The target is a Fido domain-containing protein from Sandaracinus amylolyticus.

Target sequence: MNADELIAPARVWELHATIIARWGGLPGERERGCVDAKIDGALTAALYACDEGEEPDVLSVAVHLLVYFAQSQCFVDGSKRVAWAAMNEQLHAAGLQIVATPQEAAELVLAVSNKRIGASDVLAWLAAPDRLVAWDPS

Starting nanobody, numbered sequentially along the chain: QVQLQESGGGLVEAGGSLRLSCLGSGLISRILIMGWFRQAPGKEREFVASIVRSSGVTNYADSVKGRFTISRDNAKNTVYLQMSSLKPEDTAVYYCAGIGRGRLDVWGQGTQVTVSS

Modelled complex:
Amino acid sequence: MNADELIAPARVWELHATIIARWGGLPGERERGCVDAKIDGALTAALYACDEGEEPDVLSVAVHLLVYFAQSQCFVDGSKRVAWAAMNEQLHAAGLQIVATPQEAAELVLAVSNKRIGASDVLAWLAAPDRLVAWDPS
Amino acid sequence: QVQLQESGGGLVEAGGSLRLSCLGSGLISRILIMGWFRQAPGKEREFVASIVRSSGVTNYADSVKGRFTISRDNAKNTVYLQMSSLKPEDTAVYYCAGIGRGRLDVWGQGTQVTVSS
Repeated sequence: MNADELIAPARVWELHATIIARWGGLPGERERGCVDAKIDGALTAALYACDEGEEPDVLSVAVHLLVYFAQSQCFVDGSKRVAWAAMNEQLHAAGLQIVATPQEAAELVLAVSNKRIGASDVLAWLAAPDRLVAWDPS
Repeated sequence: QVQLQESGGGLVEAGGSLRLSCLGSGLISRILIMGWFRQAPGKEREFVASIVRSSGVTNYADSVKGRFTISRDNAKNTVYLQMSSLKPEDTAVYYCAGIGRGRLDVWGQGTQVTVSS
């Protein structure tokens, strides 16, 4: 996966603004540079998760974006929704989409947020039959 | 641009073991998840196991947990299914499949596994 395929901090802020506008909550960042740090941390974690000699793929990066944002306090409000949106955005860029009900998505993100499951569990969840499909943006 | 070829199927007695292989060729770097599915006569195709190529994370159908092991060797572009404690109900055509970047969704032609009593 190329570094230029990684979600940009500005895009994460756009996602956050949309989320707050739609579902409410307080805007704002708890700590400057948090979004940038979580994106960098997710890429680094994805690199360490692959086998020796492999490079991180988009699936691994996307899963770690979910984990890092869901477990972060970057935002006053909306961190779980941003985490889900960032993972989906990264997968959409690769032509993939997740098939899940809103309840399935909420349960997954909550479990990640509460540290009941980690990145490998989310990868296994994505590897379930019919979970990932080709994305049609039209 | 990606082709998958299964091998290793055959006839085996109940309680026996068999190892299936799936060789990938072409743009296999696009494949993110590899899996095995099976279809018995008169039944719908069902999931058996999957593996995330980069990490080795696996998923199994409940019916095969503890008996089947999926693994991969990325240097050889090959995914394996080690089947143990085979039962007559494991009799099926086994298909290798992959999903990946650029809307990749590819299937092999299948290999027959027959488990006799």

All structures and effects on binding here are computed predictions, not measurements.

## Variant 1: G100→L

With the starting nanobody as the template, the swap G100→L in CDR3 is predicted to be deleterious. Leucine only grazes target L96, just as glycine does. Next door, binder I99 loses its packing against target L96, L132 and V133, and a new salt bridge from binder R53 to target E54 apparently cannot compensate.

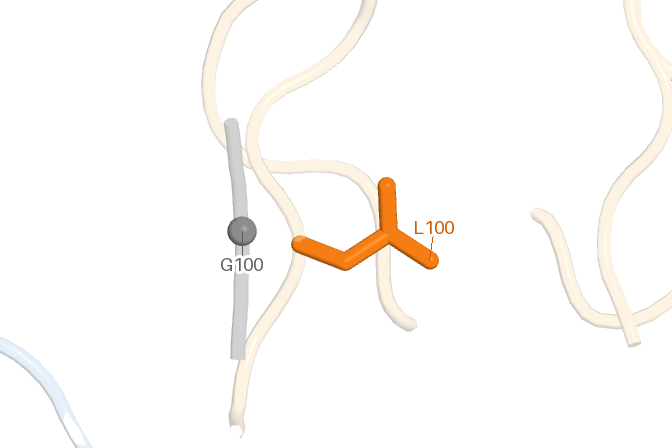
G100→L, with no target residue near enough to draw; close-ups show the old side chain in gray, the new one in orange and target residues in blue. Dashes in these pictures mark polar contacts in a single prediction; the description keeps to bonds found in a majority of the models.

## Variant 2: L32→H

In CDR1, L32→H is predicted to be strongly deleterious. The leucine rests against target D57 and V58, whereas the histidine variant cannot be placed reliably on the target. A polar ring is probably a poor substitute for a hydrocarbon side chain beside that valine.

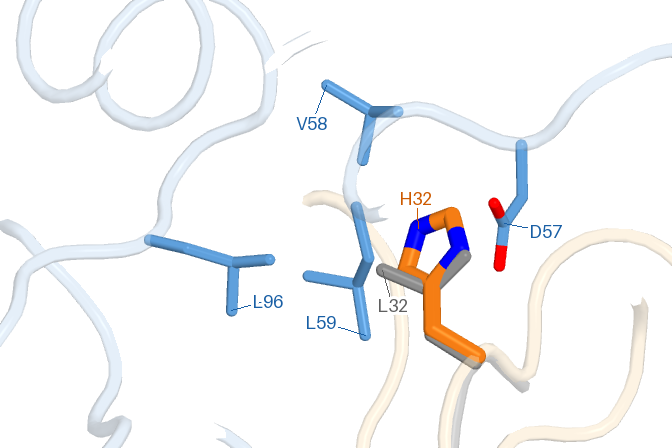
L32→H with target D57, V58, L59 and L96.

## Variant 3: S54→Y

The prediction for S54→Y, in CDR2, is strongly deleterious. Serine makes a backbone-to-backbone hydrogen bond with target D51 and also bonds to target D57. Tyrosine gives up both and simply leans against target E54 and D57, while binder N74 and I99 lose some packing. The ring may be too large to let the loop settle against this acidic stretch.

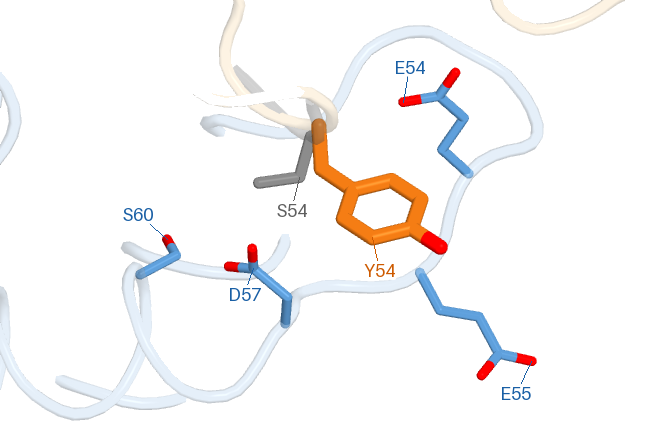
S54→Y with target E54, E55, D57 and S60.

## Variant 4: T58→R

Swapping T58→R in CDR2 has a deleterious predicted effect. Threonine brushes target A124, and arginine finds no lasting partner. Binder V52 also lets go of target L123, and binder I99 of target L96 and L132. The cost seems indirect, perhaps a shift in how the nanobody sits.

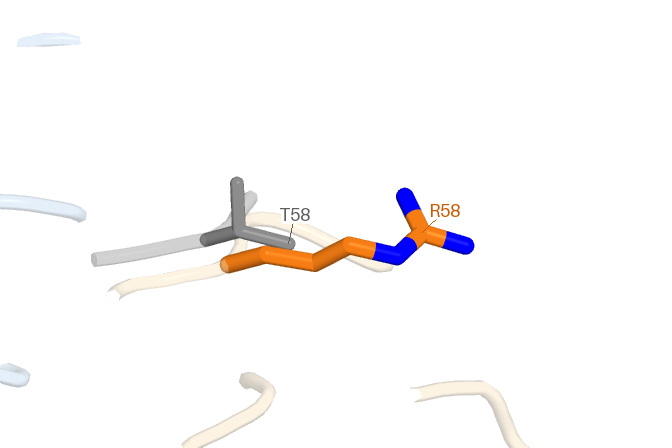
T58→R, with no target residue near enough to draw.

## Variant 5: I99→A

Trimming a CDR3 side chain with I99→A is predicted to be severely deleterious. Isoleucine lies against target L96, L132 and V133, but with alanine no dependable binding arrangement emerges. A lone methyl group likely falls short of this hydrophobic patch.

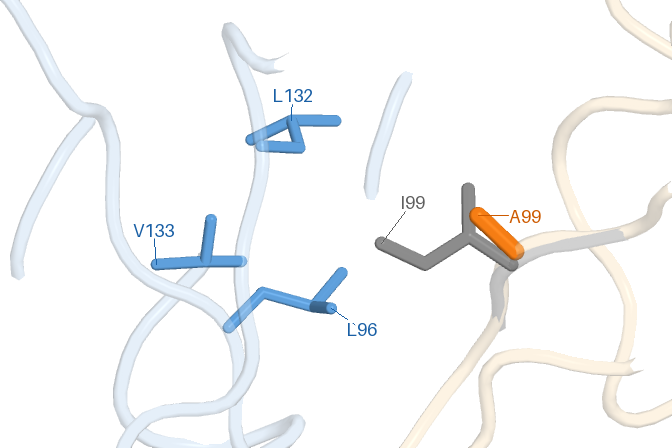
I99→A with target L96, L132 and V133.

## Variant 6: G100→S

G100→S is predicted to be deleterious. Serine keeps the faint contact with target L96, yet binder I99 again comes away from target L96, L132 and V133. Since a small polar residue and a large hydrophobic one do the same damage, CDR3 may need a backbone shape here that glycine adopts most easily.

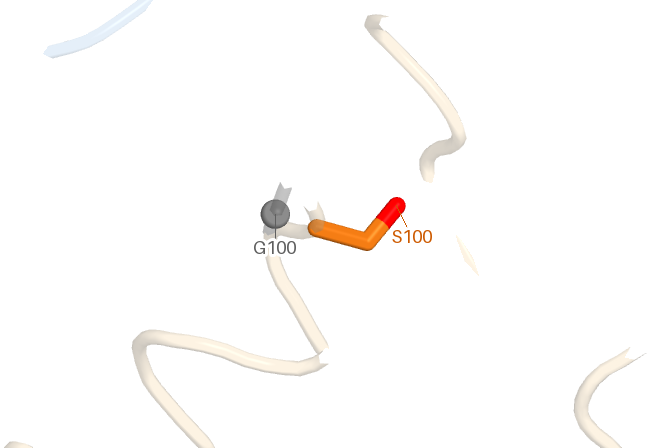
G100→S, with no target residue near enough to draw.

## Variant 7: N59→D

For N59→D, at the end of CDR2, the predicted effect is strongly deleterious. Asparagine hydrogen-bonds to the backbone of target A124 and sits against target A127. Aspartate only skims these and target A128 and P129, and binder V52 loses target L123. The two side chains are almost the same size, but aspartate lacks the amide NH₂, so it probably has nothing to offer a backbone carbonyl.

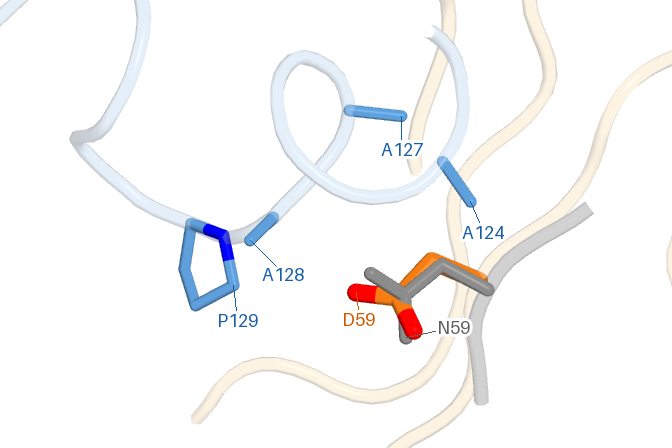
N59→D with target A124, A127, A128 and P129.

## Variant 8: S54→L

The swap S54→L comes out as deleterious in the prediction. Leucine touches target D57 but loses serine's hydrogen bonds to that residue and to target D51. The framework is affected too: binder R72 loses its salt bridge with target D51, and binder N74 its hold on target E54. Together with the tyrosine result, this suggests that the site needs a small hydrogen-bonding residue.

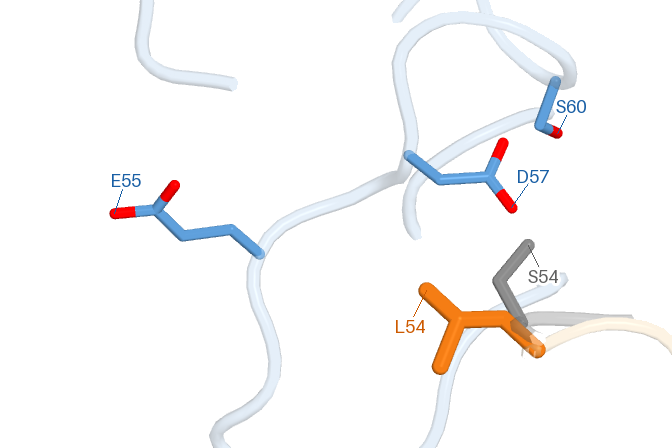
S54→L with target E55, D57 and S60.

## Variant 9: S55→W

One position along CDR2, S55→W is predicted to be deleterious. Serine only lightly meets target A49, D51 and L123. Tryptophan spreads across target A49, S60, H64, A119 and L123 and hydrogen-bonds to S60. However, binder V52 parts from target L123, and binder N74 from target E54. The bulky ring seems to win its contacts at the expense of others, so touching more of the target is not enough.

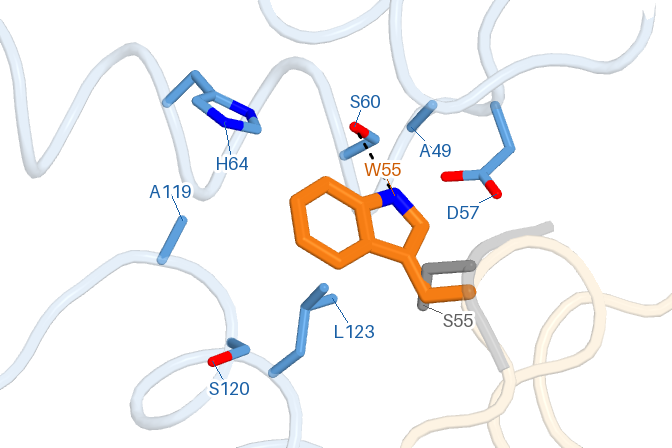
S55→W with target A49, S60, H64, A119 and L123 among the residues drawn.

## Variant 10: I99→K

In CDR3, I99→K is predicted to be beneficial. Lysine keeps isoleucine's packing against target L132, gives up target L96 and V133, and adds a hydrogen bond to the L132 backbone. Its long hydrocarbon stem can plausibly cover the leucine while its amino tip reaches a carbonyl. The gain comes even though binder R101 loses target V58, and binder R103 loses target G95 and a bond to the backbone of target W135. This variant becomes the template.

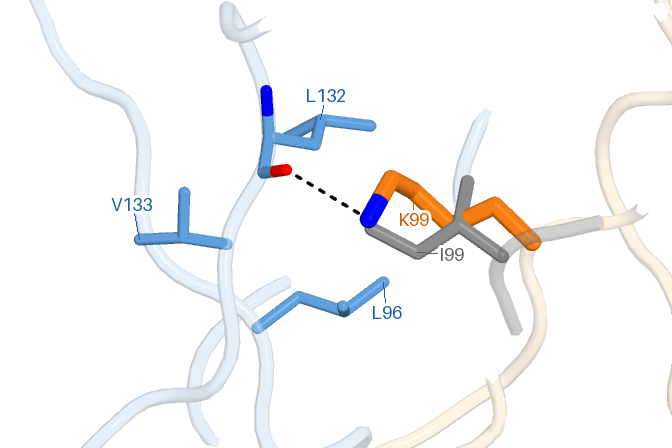
I99→K with target L96, L132 and V133.

## Variant 11: R101→Y

On the template carrying K99, the CDR3 swap R101→Y is predicted to be deleterious. Arginine forms a salt bridge with target E5 and lies against target A94. Tyrosine keeps A94 and adds target V58 but cannot form the bridge, and binder N74 loses its packing with target E54. The charge pair appears to be worth more than the extra hydrophobic contact.

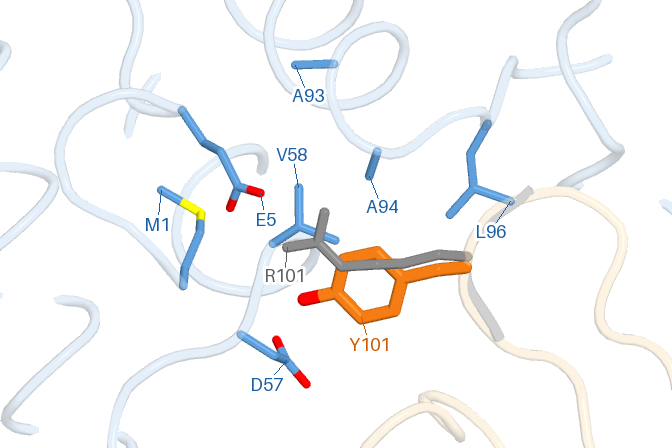
R101→Y with target E5, V58 and A94 among the residues drawn.

## Variant 12: V57→I

Adding a single carbon in CDR2, V57→I has a deleterious predicted effect. Both side chains sit against the same helical residues of the target, S120, L123 and A124, so the contacts do not explain the difference.

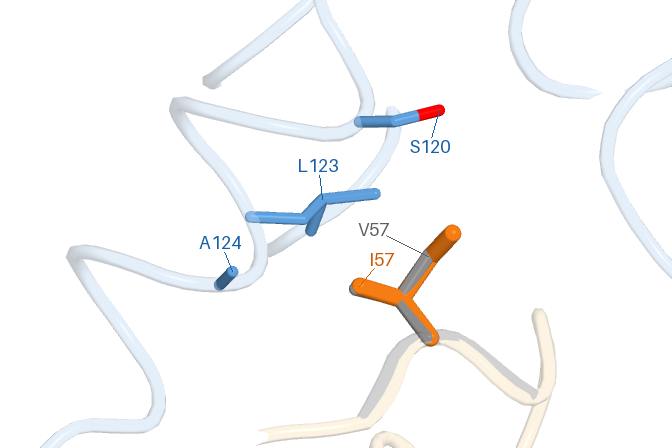
V57→I with target S120, L123 and A124.

## Variant 13: K99→E

Reversing the charge with K99→E is predicted to be strongly deleterious. Lysine's hydrogen bond and packing at target L132 dwindle to a glancing touch, and binder N74 loses its packing with target E54. Glutamate cannot donate to a backbone carbonyl, and its negative charge may be unwelcome on this acidic target.

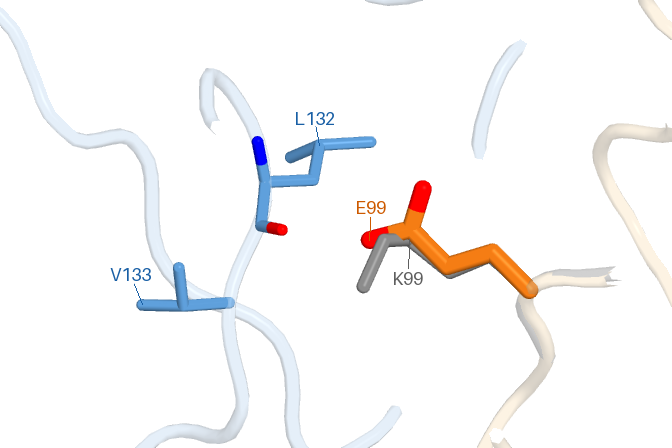
K99→E with target L132 and V133.

## Variant 14: K99→F

A strongly deleterious effect is predicted for K99→F. Where lysine holds target L132, phenylalanine makes no consistent contact with the target, and binder N74 loses its hydrogen bond to target E54. Isoleucine does engage this patch, so shape likely matters as well as hydrophobicity: a rigid, flat ring may not fit where an aliphatic chain can.

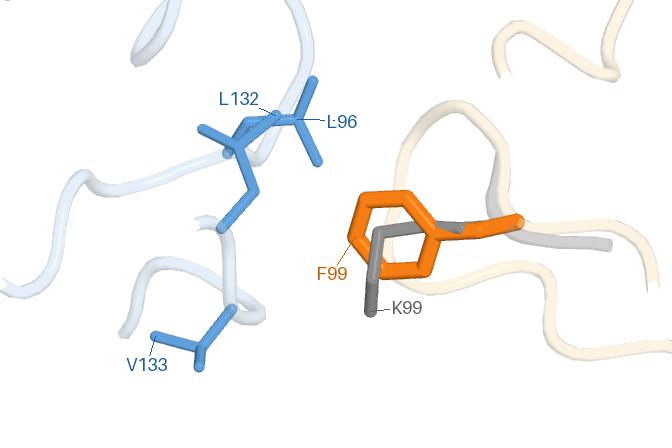
K99→F with target L96, L132 and V133.

## Variant 15: G102→I

G102→I, in CDR3, is predicted to be severely deleterious. Glycine makes a backbone-to-backbone hydrogen bond with target A94. Isoleucine replaces it with simple packing, and binder K99 no longer lies snugly against target L132. The branched side chain probably keeps the two backbones from pairing.

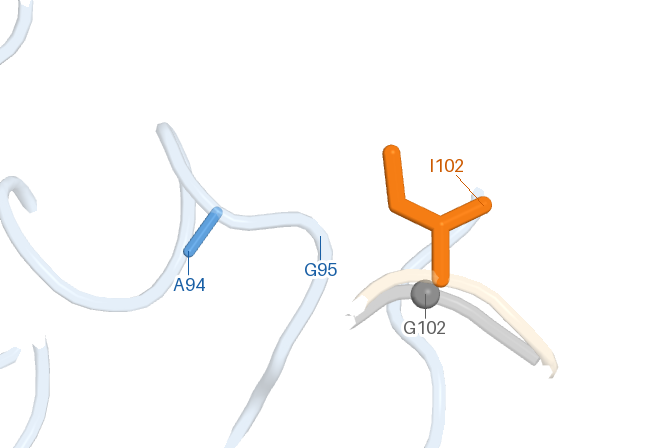
G102→I with target A94 and G95.

## Variant 16: S55→T

The CDR2 swap S55→T is predicted to be beneficial. Serine's light touches on target A49 and L123 become real packing with threonine. The extra methyl group seems to fill a small gap without the disruption that tryptophan causes. This variant becomes the template.

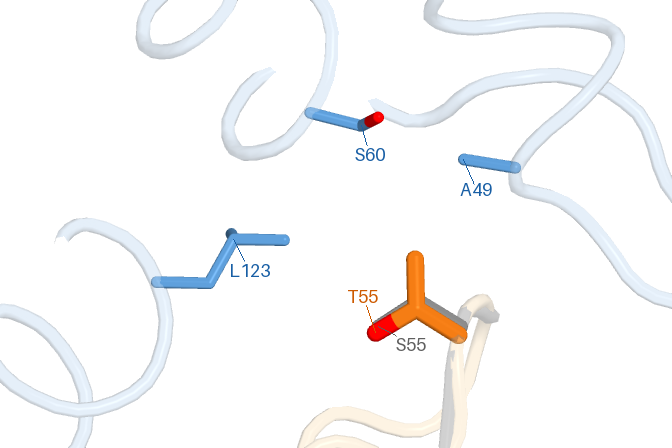
S55→T with target A49, S60 and L123.

## What this target wants

The best design overall carries I99→K and S55→T. It is predicted to bind far better than the starting nanobody, with a confidently modelled interface.

Final sequence: QVQLQESGGGLVEAGGSLRLSCLGSGLISRILIMGWFRQAPGKEREFVASIVRSTGVTNYADSVKGRFTISRDNAKNTVYLQMSSLKPEDTAVYYCAGKGRGRLDVWGQGTQVTVSS

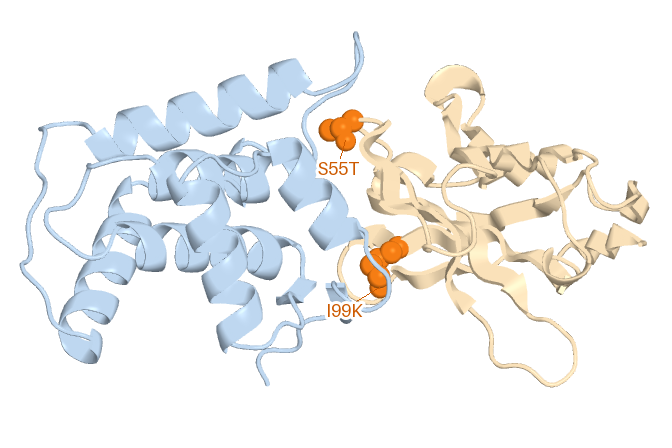
The final complex, with the target in pale blue, the binder in pale orange and the side chains changed by S55→T and I99→K as orange spheres.

In CDR3, the predictions favor lysine at 99, which both covers target L132 and bonds to its backbone, and arginine at 101, opposite target E5. They favor glycine at 100 and 102, the latter pairing with the backbone of target A94.

In CDR2, they favor compact side chains: serine at 54 for target D51 and D57, threonine at 55 for target A49 and L123, and valine at 57 against the helix bearing target S120, L123 and A124. Threonine is preferred to arginine at 58, and position 59 calls for a hydrogen-bond donor such as asparagine, facing the backbone of target A124. In CDR1, leucine at 32 suits target V58 and L59.

Other binder residues support the final interface but are untested by swaps. I33, F47 and V52 supply hydrophobic packing, S50 bonds to the backbone of target A127, and R72 and R103 form salt bridges with target D51 and D136, respectively.

The predictions argue against acidic residues at binder positions 59 and 99, alanine at 99, aromatic rings at 32, 54, 55, 99 and 101, and side chains in place of glycines 100 and 102. Above all, they disfavor added bulk that costs an existing hydrogen bond or salt bridge.